# Side-chain swaps in a minibinder against a Pinisolibacter Hpt domain

The target, an Hpt domain-containing protein from Pinisolibacter: MNMIGVERTSGNGSDATTGFAAVGREPAPIDLIHLARQTFGSSDLERDVLTLFVQQGAGLARRIAEAANATERGEIAHRLKGSAFAVGAVRVGRLAQALESATATVEIRGLTTDLAQAVDEVERFVASLLAPAA

The starting binder, 72 residues long: DEEKIKEFFKKRGLPPDYADLFVELYKEYKDSGLDPRESLEEFFEKRGLSPDNPELFNVFKRAFPMFIIRFA

Folding the sequences together gives this model.
């Protein structure tokens, strides 16, 4: 599935690709309105917080999946939850929140799989946002 | 953590009394329940942190989100 282009279009095409394959995807991996409020509208600060979050997110998700016990998993999940909600990565934050209190083995495996996927989606989204303009 | 905040400020050459204020404000932030919809903009305004005090505001508007991400 292709992401919708981010061109600032000046296109003269009046046809908005009606009937094009639905891109009814869930909300973007980062709530950019929330992020702007967290960073007081500073584009440089937005870039810095997203970069920092992405640098640590996959590692935290892996440490959650590898945690030796519920206490260790809960502590790491609590940290990921806080940082994820702070940048607007709501799905990552909700999955980390669920992992903070999960006790059932099957539930934990499902949540850690979903968490890894959610973090990967954020990483790809942020890489696209911060890529040099073509 | 108070120790992490003070070290964070010292490494950046920021005033020590700003670090003490940051510690107090961060404790209030954590105690507010971490509502995912409440923004730092709103949190700061409720506590008098605004562009009207630009030196303190400019330091905290950058330090607070970066610290949260790094050490949440």
């Amino acid at each position: 599935m292709n992401m919708i282009g981010v061109e600032r279009t000046s296109g003269n095409g009046s046809d908005a690709t009606t009937g094009f394959a639905a891109v009814g995807r869930e909300p973007a991996p980062i709530d950019l309105i929330h992020l702007a409020r967290q960073t007081f509208g500073s584009s440089d600060l937005e870039r810095d917080v997203l970069t920092l979050f992405v640098q640590q997110g996959a590692g935290l998700a892996r440490r959650i999946a590898e945690a030796a016990n519920a206490t260790e998993r809960g502590e790491i999940a609590h940290r990921l939850k806080g940082s994820a909600f702070a940048v607007g990565a709501v799905r990552v934050g909700r999955l980390a929140q669920a992992l903070e209190s999960a006790t059932a083995t099957v539930e934990i495996r499902g949540l850690t799989t979903d968490l890894a996927q959610a973090v990967d989606e954020v990483e790809r989204f942020v890489a696209s946002l911060l890529a040099p303009a073509a | 953590d108070e120790e992490k905040i003070k070290e964070f400020f010292k490494k950046r050459g920021l005033p020590p009394d700003y670090a003490d204020l940051f510690v107090e404000l961060y404790k209030e932030y954590k105690d507010s329940g971490l509502d995912p919809r409440e923004s730092l903009e709103e949190f700061f305004e409720k506590r008098g942190l605004s562009p009207d005090n630009p030196e303190l505001f400019n330091v905290f508007k950058r330090a607070f989100p970066m610290f949260i991400i790094r050490f949440a």

The site is mostly helical. On the target, L45, V49, L52, F53, F85, A86, V87 and loop residue F40 supply nonpolar surface, while polar groups include H34, R37, Q38, D48, Q56, R79 and S83. The binder meets it with helices 3 and 4 and adjoining loops.

Every structure and binding outcome here is computed rather than measured. Each design swaps binder residues in the template, the best design so far, which changes only where stated.

## E38→D + E41→R

This variant is predicted to bind far less tightly than the template, with no reliable placement. Binder E41, in helix 3, lay against target R37 and F40, while loop residue E38 was peripheral. Arginine at 41 may repel target R37, although neither swap is isolated.

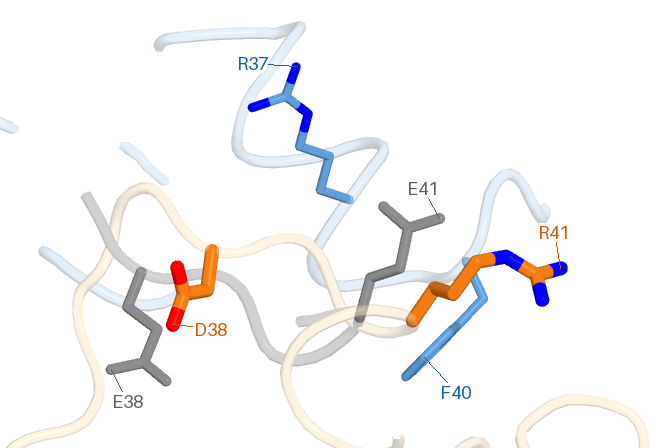
E41→R + E38→D laid onto the earlier pose near target R37 and F40, with old side chains gray, new ones orange and target residues blue. Here and below, any dashes link polar atoms that lie close in one sampled model; only those that persist from model to model count as bonds in the text.

## K61→N + P65→M

With these helix 4 swaps, predicted binding is weaker. Binder N61 keeps target F40 and hydrogen-bonds to the target Q38 backbone. M65 trades proline's contact with target L45 for Q38 and A86. Binder L40 loses its packing against target Q38 and F40, suggesting that the longer methionine crowds its neighbors.

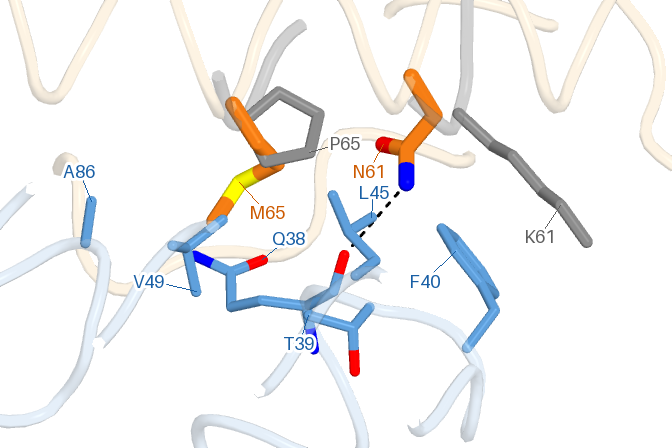
K61→N + P65→M near target Q38, F40, L45 and A86.

## M66→L + I69→V

This helix 4 pair is predicted to benefit binding and becomes the template. Binder L66 retains methionine's contacts with target L45, D48 and V49. V69 gives up target V49 and V87 but keeps L52 and F53, and its backbone now hydrogen-bonds to S83 as well as Q56. Compact, branched side chains may seat the helix better.

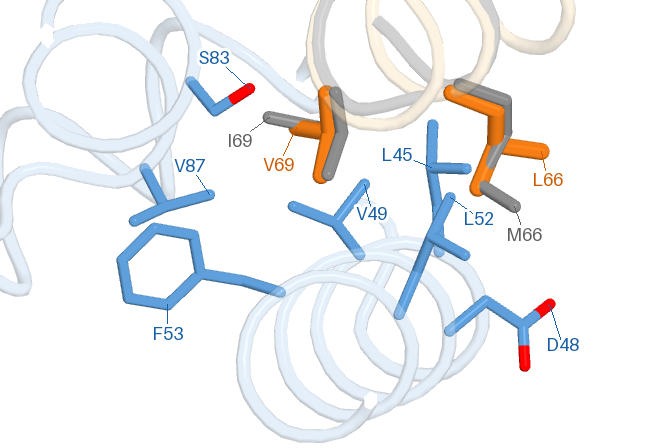
M66→L + I69→V among target L45, V49, L52, F53 and S83.

## E41→L + P65→M

These swaps seem to diminish predicted affinity sharply. Binder L41 keeps target F40 but loses R37, whose positive charge plausibly suits glutamate better. M65 again leaves target L45, reaching Q38, V49 and A86, and the nearby binder residues S39 and L40 lose contacts.

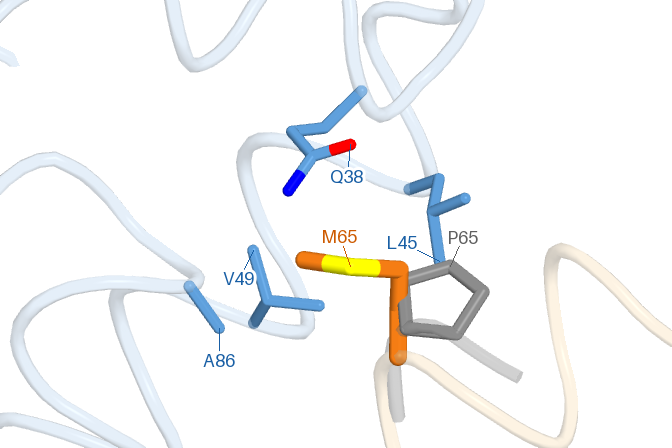
P65→M near target Q38, L45, V49 and A86.

## K61→E + R70→E

If the binder takes on these helix 4 glutamates, its engagement is expected to be severely impaired. E61 still meets target F40, but E70 only grazes target L52 and loses the backbone hydrogen bond to R79. Binder R62's salt bridge with target D48 also disappears. The added negative charge may sit poorly near this partly acidic surface.

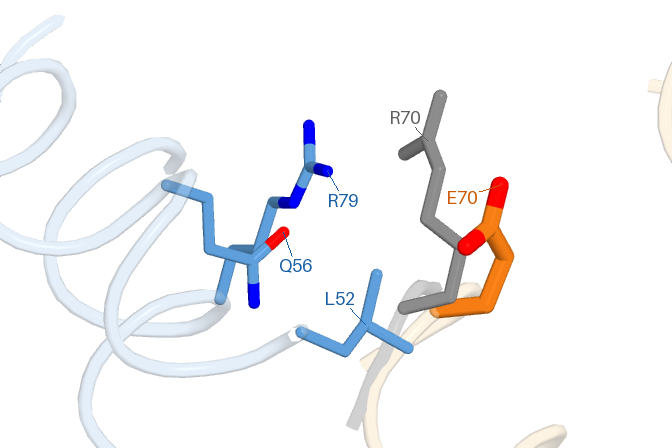
R70→E near target L52, Q56 and R79.

## R37→N + E41→L

The modelled complex is less tight than the template's. In the binder loop, R37 reached target H34 and F85, whereas the shorter N37 makes only a backbone hydrogen bond with target R37. Binder L41 again loses target R37, and P36 loses target F85, so this edge appears to loosen.

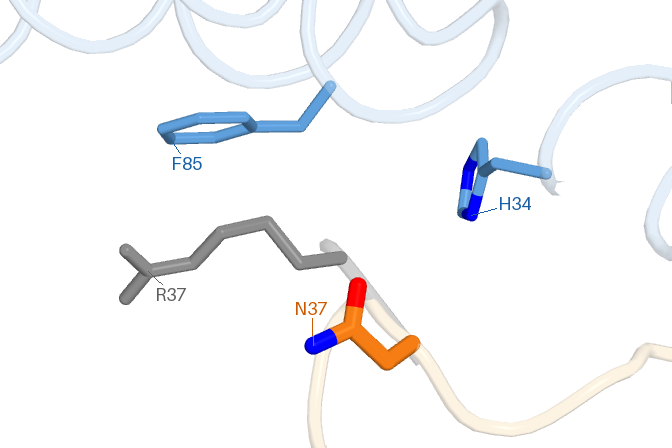
R37→N near target H34 and F85.

## E41→K + F44→I + L66→K

With these swaps, predicted binding is far worse and no dependable pose emerges. Lysine at 41 would face target R37, isoleucine removes a helix 3 ring from target F40, and lysine at 66 brings charge to target L45 and V49. Any of these could contribute.

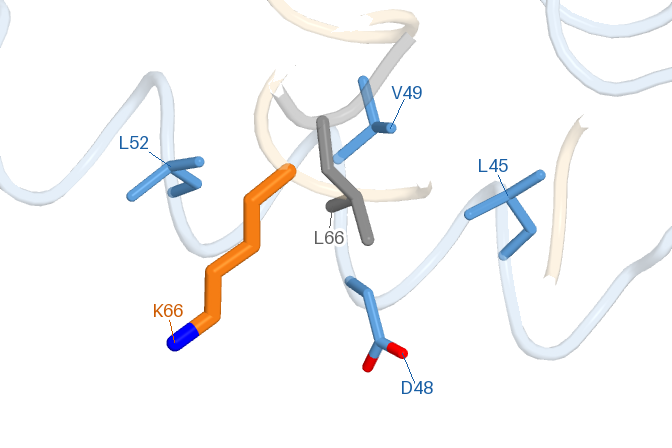
L66→K laid onto the earlier pose near target L45, D48, V49 and L52.

## P36→L + R62→K

This pair is predicted to be strongly detrimental. Loop residue L36 keeps target F85, but its binder neighbor R37 loses H34 and F85. K62 stays positive yet drops the salt bridge to target D48, perhaps because it lacks arginine's reach and broad hydrogen-bonding group.

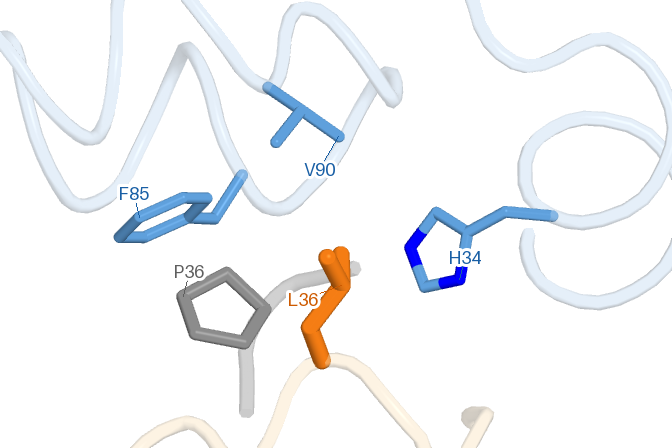
P36→L near target H34, F85 and V90, with the old binder laid onto the new pose.

## F44→I + P65→W + A72→W

These swaps seem to cut predicted affinity steeply, leaving the pose uncertain. Binder P65 fitted against target L45 and the terminal A72 against target G82, where tryptophans may be too bulky. I44 also removes the aromatic contact with target F40.

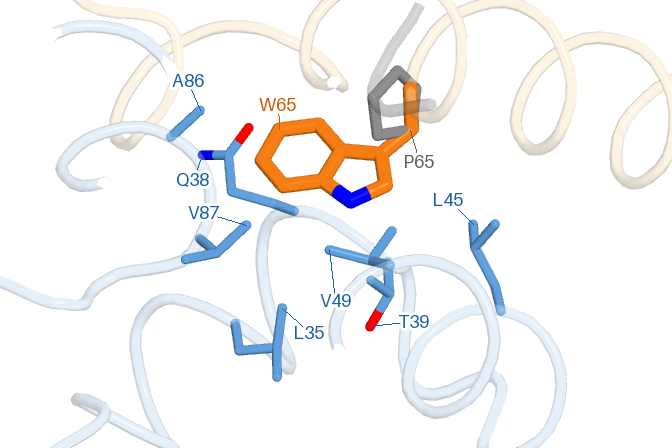
P65→W near target Q38, L45, V49 and A86.

## K61→N + R70→K + A72→G

If the binder adopts these swaps, its engagement is expected to improve, and they enter the template. N61 keeps target F40. K70 retains target L52 and the backbone hydrogen bond to R79 without arginine's close approach to that like charge, which may ease repulsion. G72 only brushes the target. Elsewhere, binder V69 regains target V49 and V87, and binder K30 hydrogen-bonds to target H78.

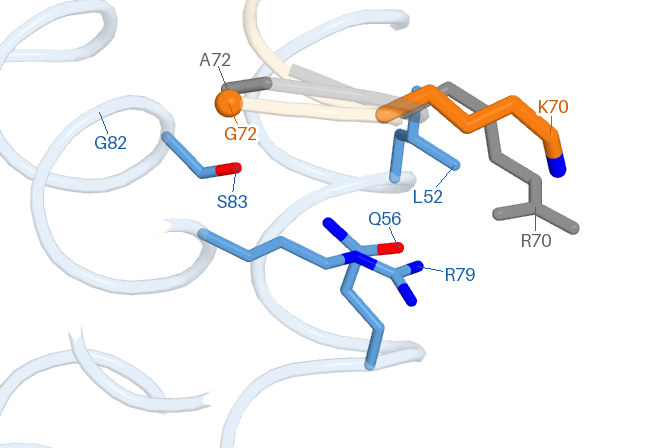
R70→K + A72→G near target L52, R79, G82 and S83.

## Y29→G + V69→A

The variant is predicted to bind far less tightly and has no trustworthy pose. Alanine probably underfills the patch that binder V69 covered, formed by target V49, L52, F53 and V87. Binder Y29 had no lasting target contact, but glycine could destabilize helix 2.

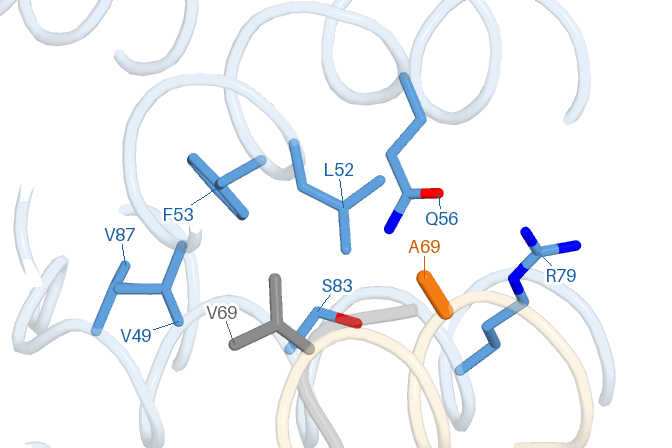
V69→A laid onto the earlier pose near target V49, L52, F53 and V87.

## E38→S + N61→M

With these swaps, the binder is modelled to bind worse. S38 stays peripheral and M61 keeps target F40, so the local contacts explain little. Elsewhere, binder K30 loses target H78 and binder R62 loses target L45.

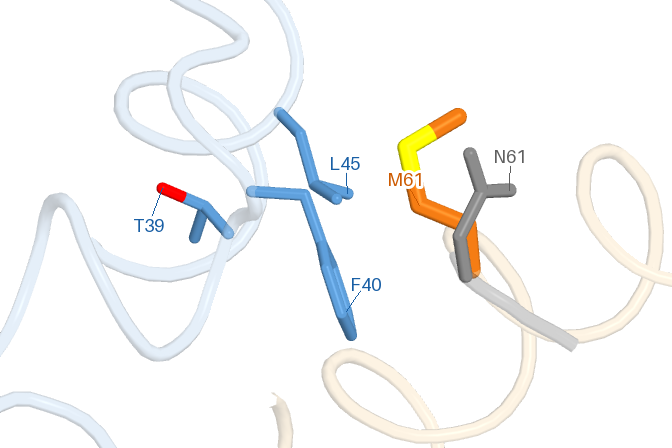
N61→M near target T39, F40 and L45.

## L34→T + P65→S

This pair is expected to be very detrimental. Binder loop position 34 makes no lasting target contact either way. S65 still meets target L45, though its hydroxyl may suit leucine less well than proline's ring. Binder L40 loses packing with target Q38, and binder K70 approaches the like-charged target R79.

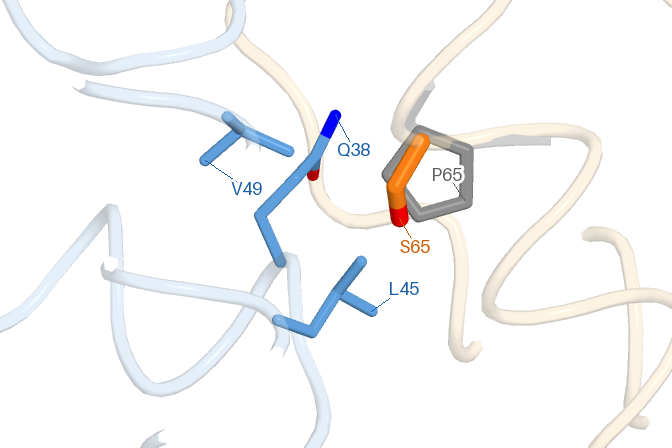
P65→S near target Q38, L45 and V49.

## P36→A + L66→M + G72→L

These swaps seem to lower computed affinity greatly, and the binder cannot be placed with confidence. A36 removes the ring that met target F85, M66 undoes an earlier swap, and L72 may crowd target G82 and S83. Their effects cannot be separated.

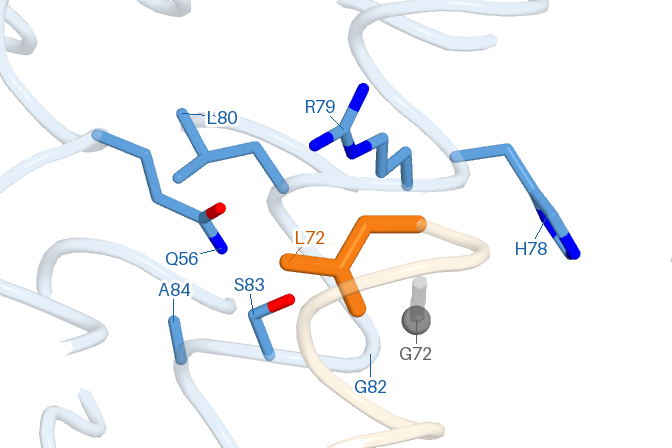
G72→L laid onto the earlier pose near target R79, G82 and S83.

## L34→M + F44→Y

If the binder takes on this pair, its engagement is predicted to suffer badly. M34 makes no lasting target contact, and Y44 still meets target F40. However, binder L40 loses target F40, and binder R62 loses target L45 and D48. The added hydroxyl may disturb packing between the binder's helices.

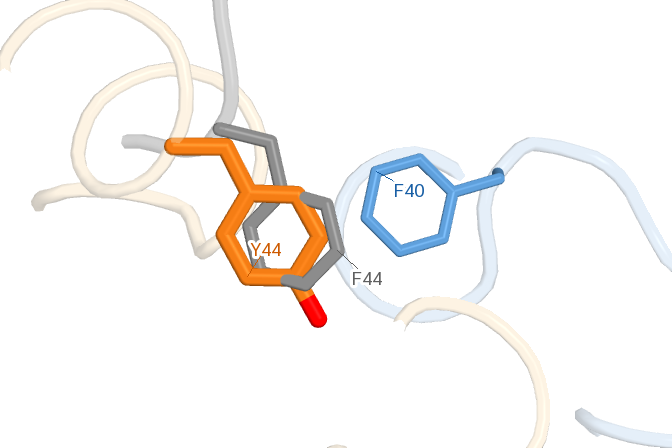
F44→Y beside target F40.

## F44→W + R62→Y

The complex is predicted to be far weaker, with no credible pose. Tyrosine cannot reproduce binder R62's salt bridge to target D48, and tryptophan may overfill the space beside target F40.

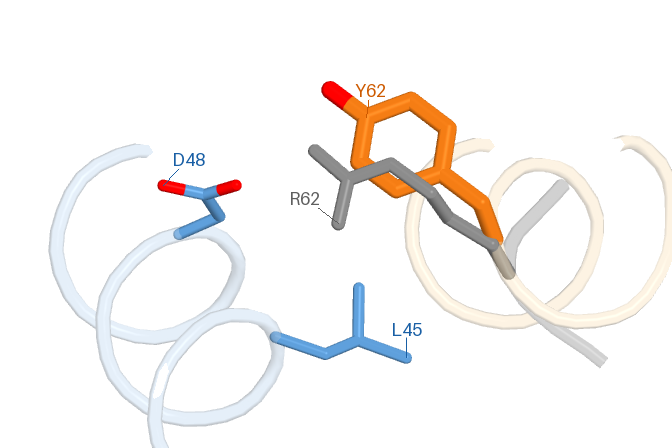
R62→Y near target L45 and D48.

## L34→F + E38→R

With these loop swaps, computed binding is much worse. Binder F34 only grazes target Q38, and R38 finds no steady partner. Binder P36 loses target F85, S39 loses target R37, and K30 loses target H78. The effect thus appears indirect, perhaps through a shifted loop.

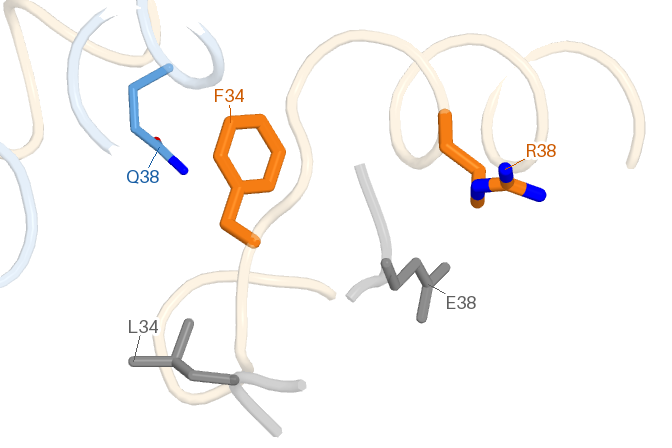
L34→F + E38→R near target Q38, with the old binder laid onto the new pose.

## F9→Y + F71→H

This pair is predicted to be beneficial and is carried into the template. Binder Y9, in helix 1, has no lasting target contact, and H71, in helix 4, skims target R79 and S83 as phenylalanine did. Binder G72 gains a backbone hydrogen bond to target S83, while binder L40 loses target F40. These contacts only partly explain the gain.

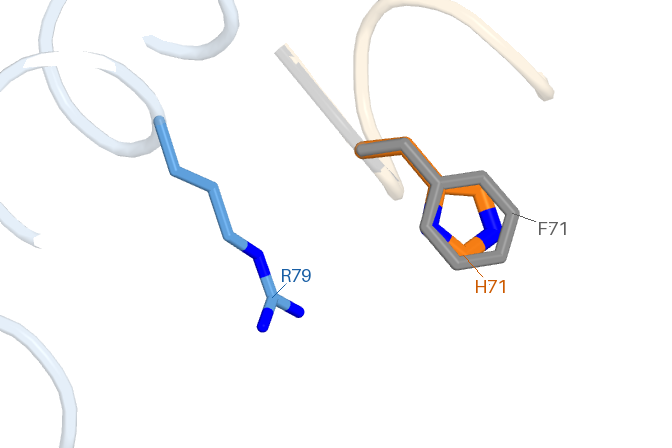
F71→H near target R79.

## D31→A + P65→M

These swaps seem to reduce predicted affinity markedly. Binder position 31, in helix 2, has no lasting target contact. M65 keeps target L45 this time and adds Q38 and A86, but binder L40 loses packing with target Q38 and binder E41 loses target R37. Methionine again appears to gain contacts at the expense of helix 3.

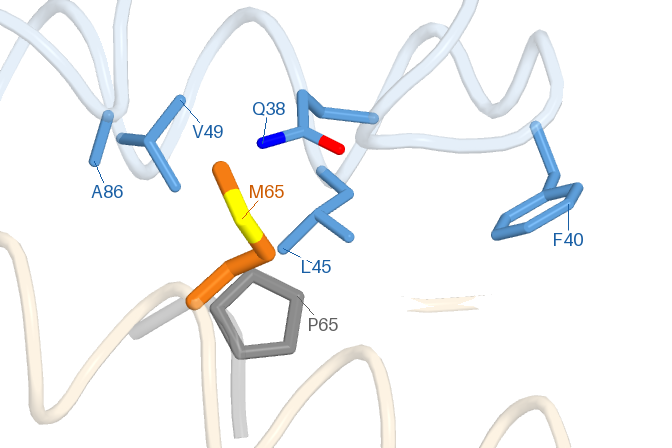
P65→M near target Q38, L45 and A86.

## The final design

The best design carries F9→Y + K61→N + M66→L + I69→V + R70→K + F71→H + A72→G. It is predicted to bind far better than the start, with a confidently modelled interface.

Its sequence: DEEKIKEFYKKRGLPPDYADLFVELYKEYKDSGLDPRESLEEFFEKRGLSPDNPELFNVFNRAFPLFIVKHG

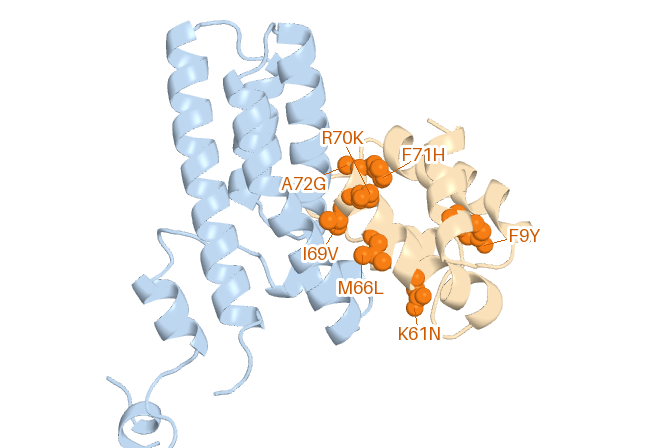
The whole final complex, with the target pale blue, the binder pale orange and side chains that differ from the start as orange spheres.

## What the target wants

Because swaps always came in groups, each preference is an inference. The predictions favor compact nonpolar side chains on binder helix 4: P65 against target L45, L66 against L45 and V49, and V69 against V49, L52, F53 and V87. They also favor binder F44 and F57 beside target F40, and binder P36 against target F85.

Around this core, the favored polar pairings are binder R62 with target D48 and binder E41 with target R37. The binder's N61, K70 and small terminal G72 complete the surface, and backbone hydrogen bonds from positions 69, 70 and 72 reach target Q56, R79 and S83.

The predictions argue against replacing binder E41, F44, R62 or P65, shrinking V69 to alanine, or putting charge at 66, glutamate at 70 or bulk at 72. Loop positions 34 and 38 also warrant caution, since every design that alters them is predicted to bind less well despite their marginal contact with the target.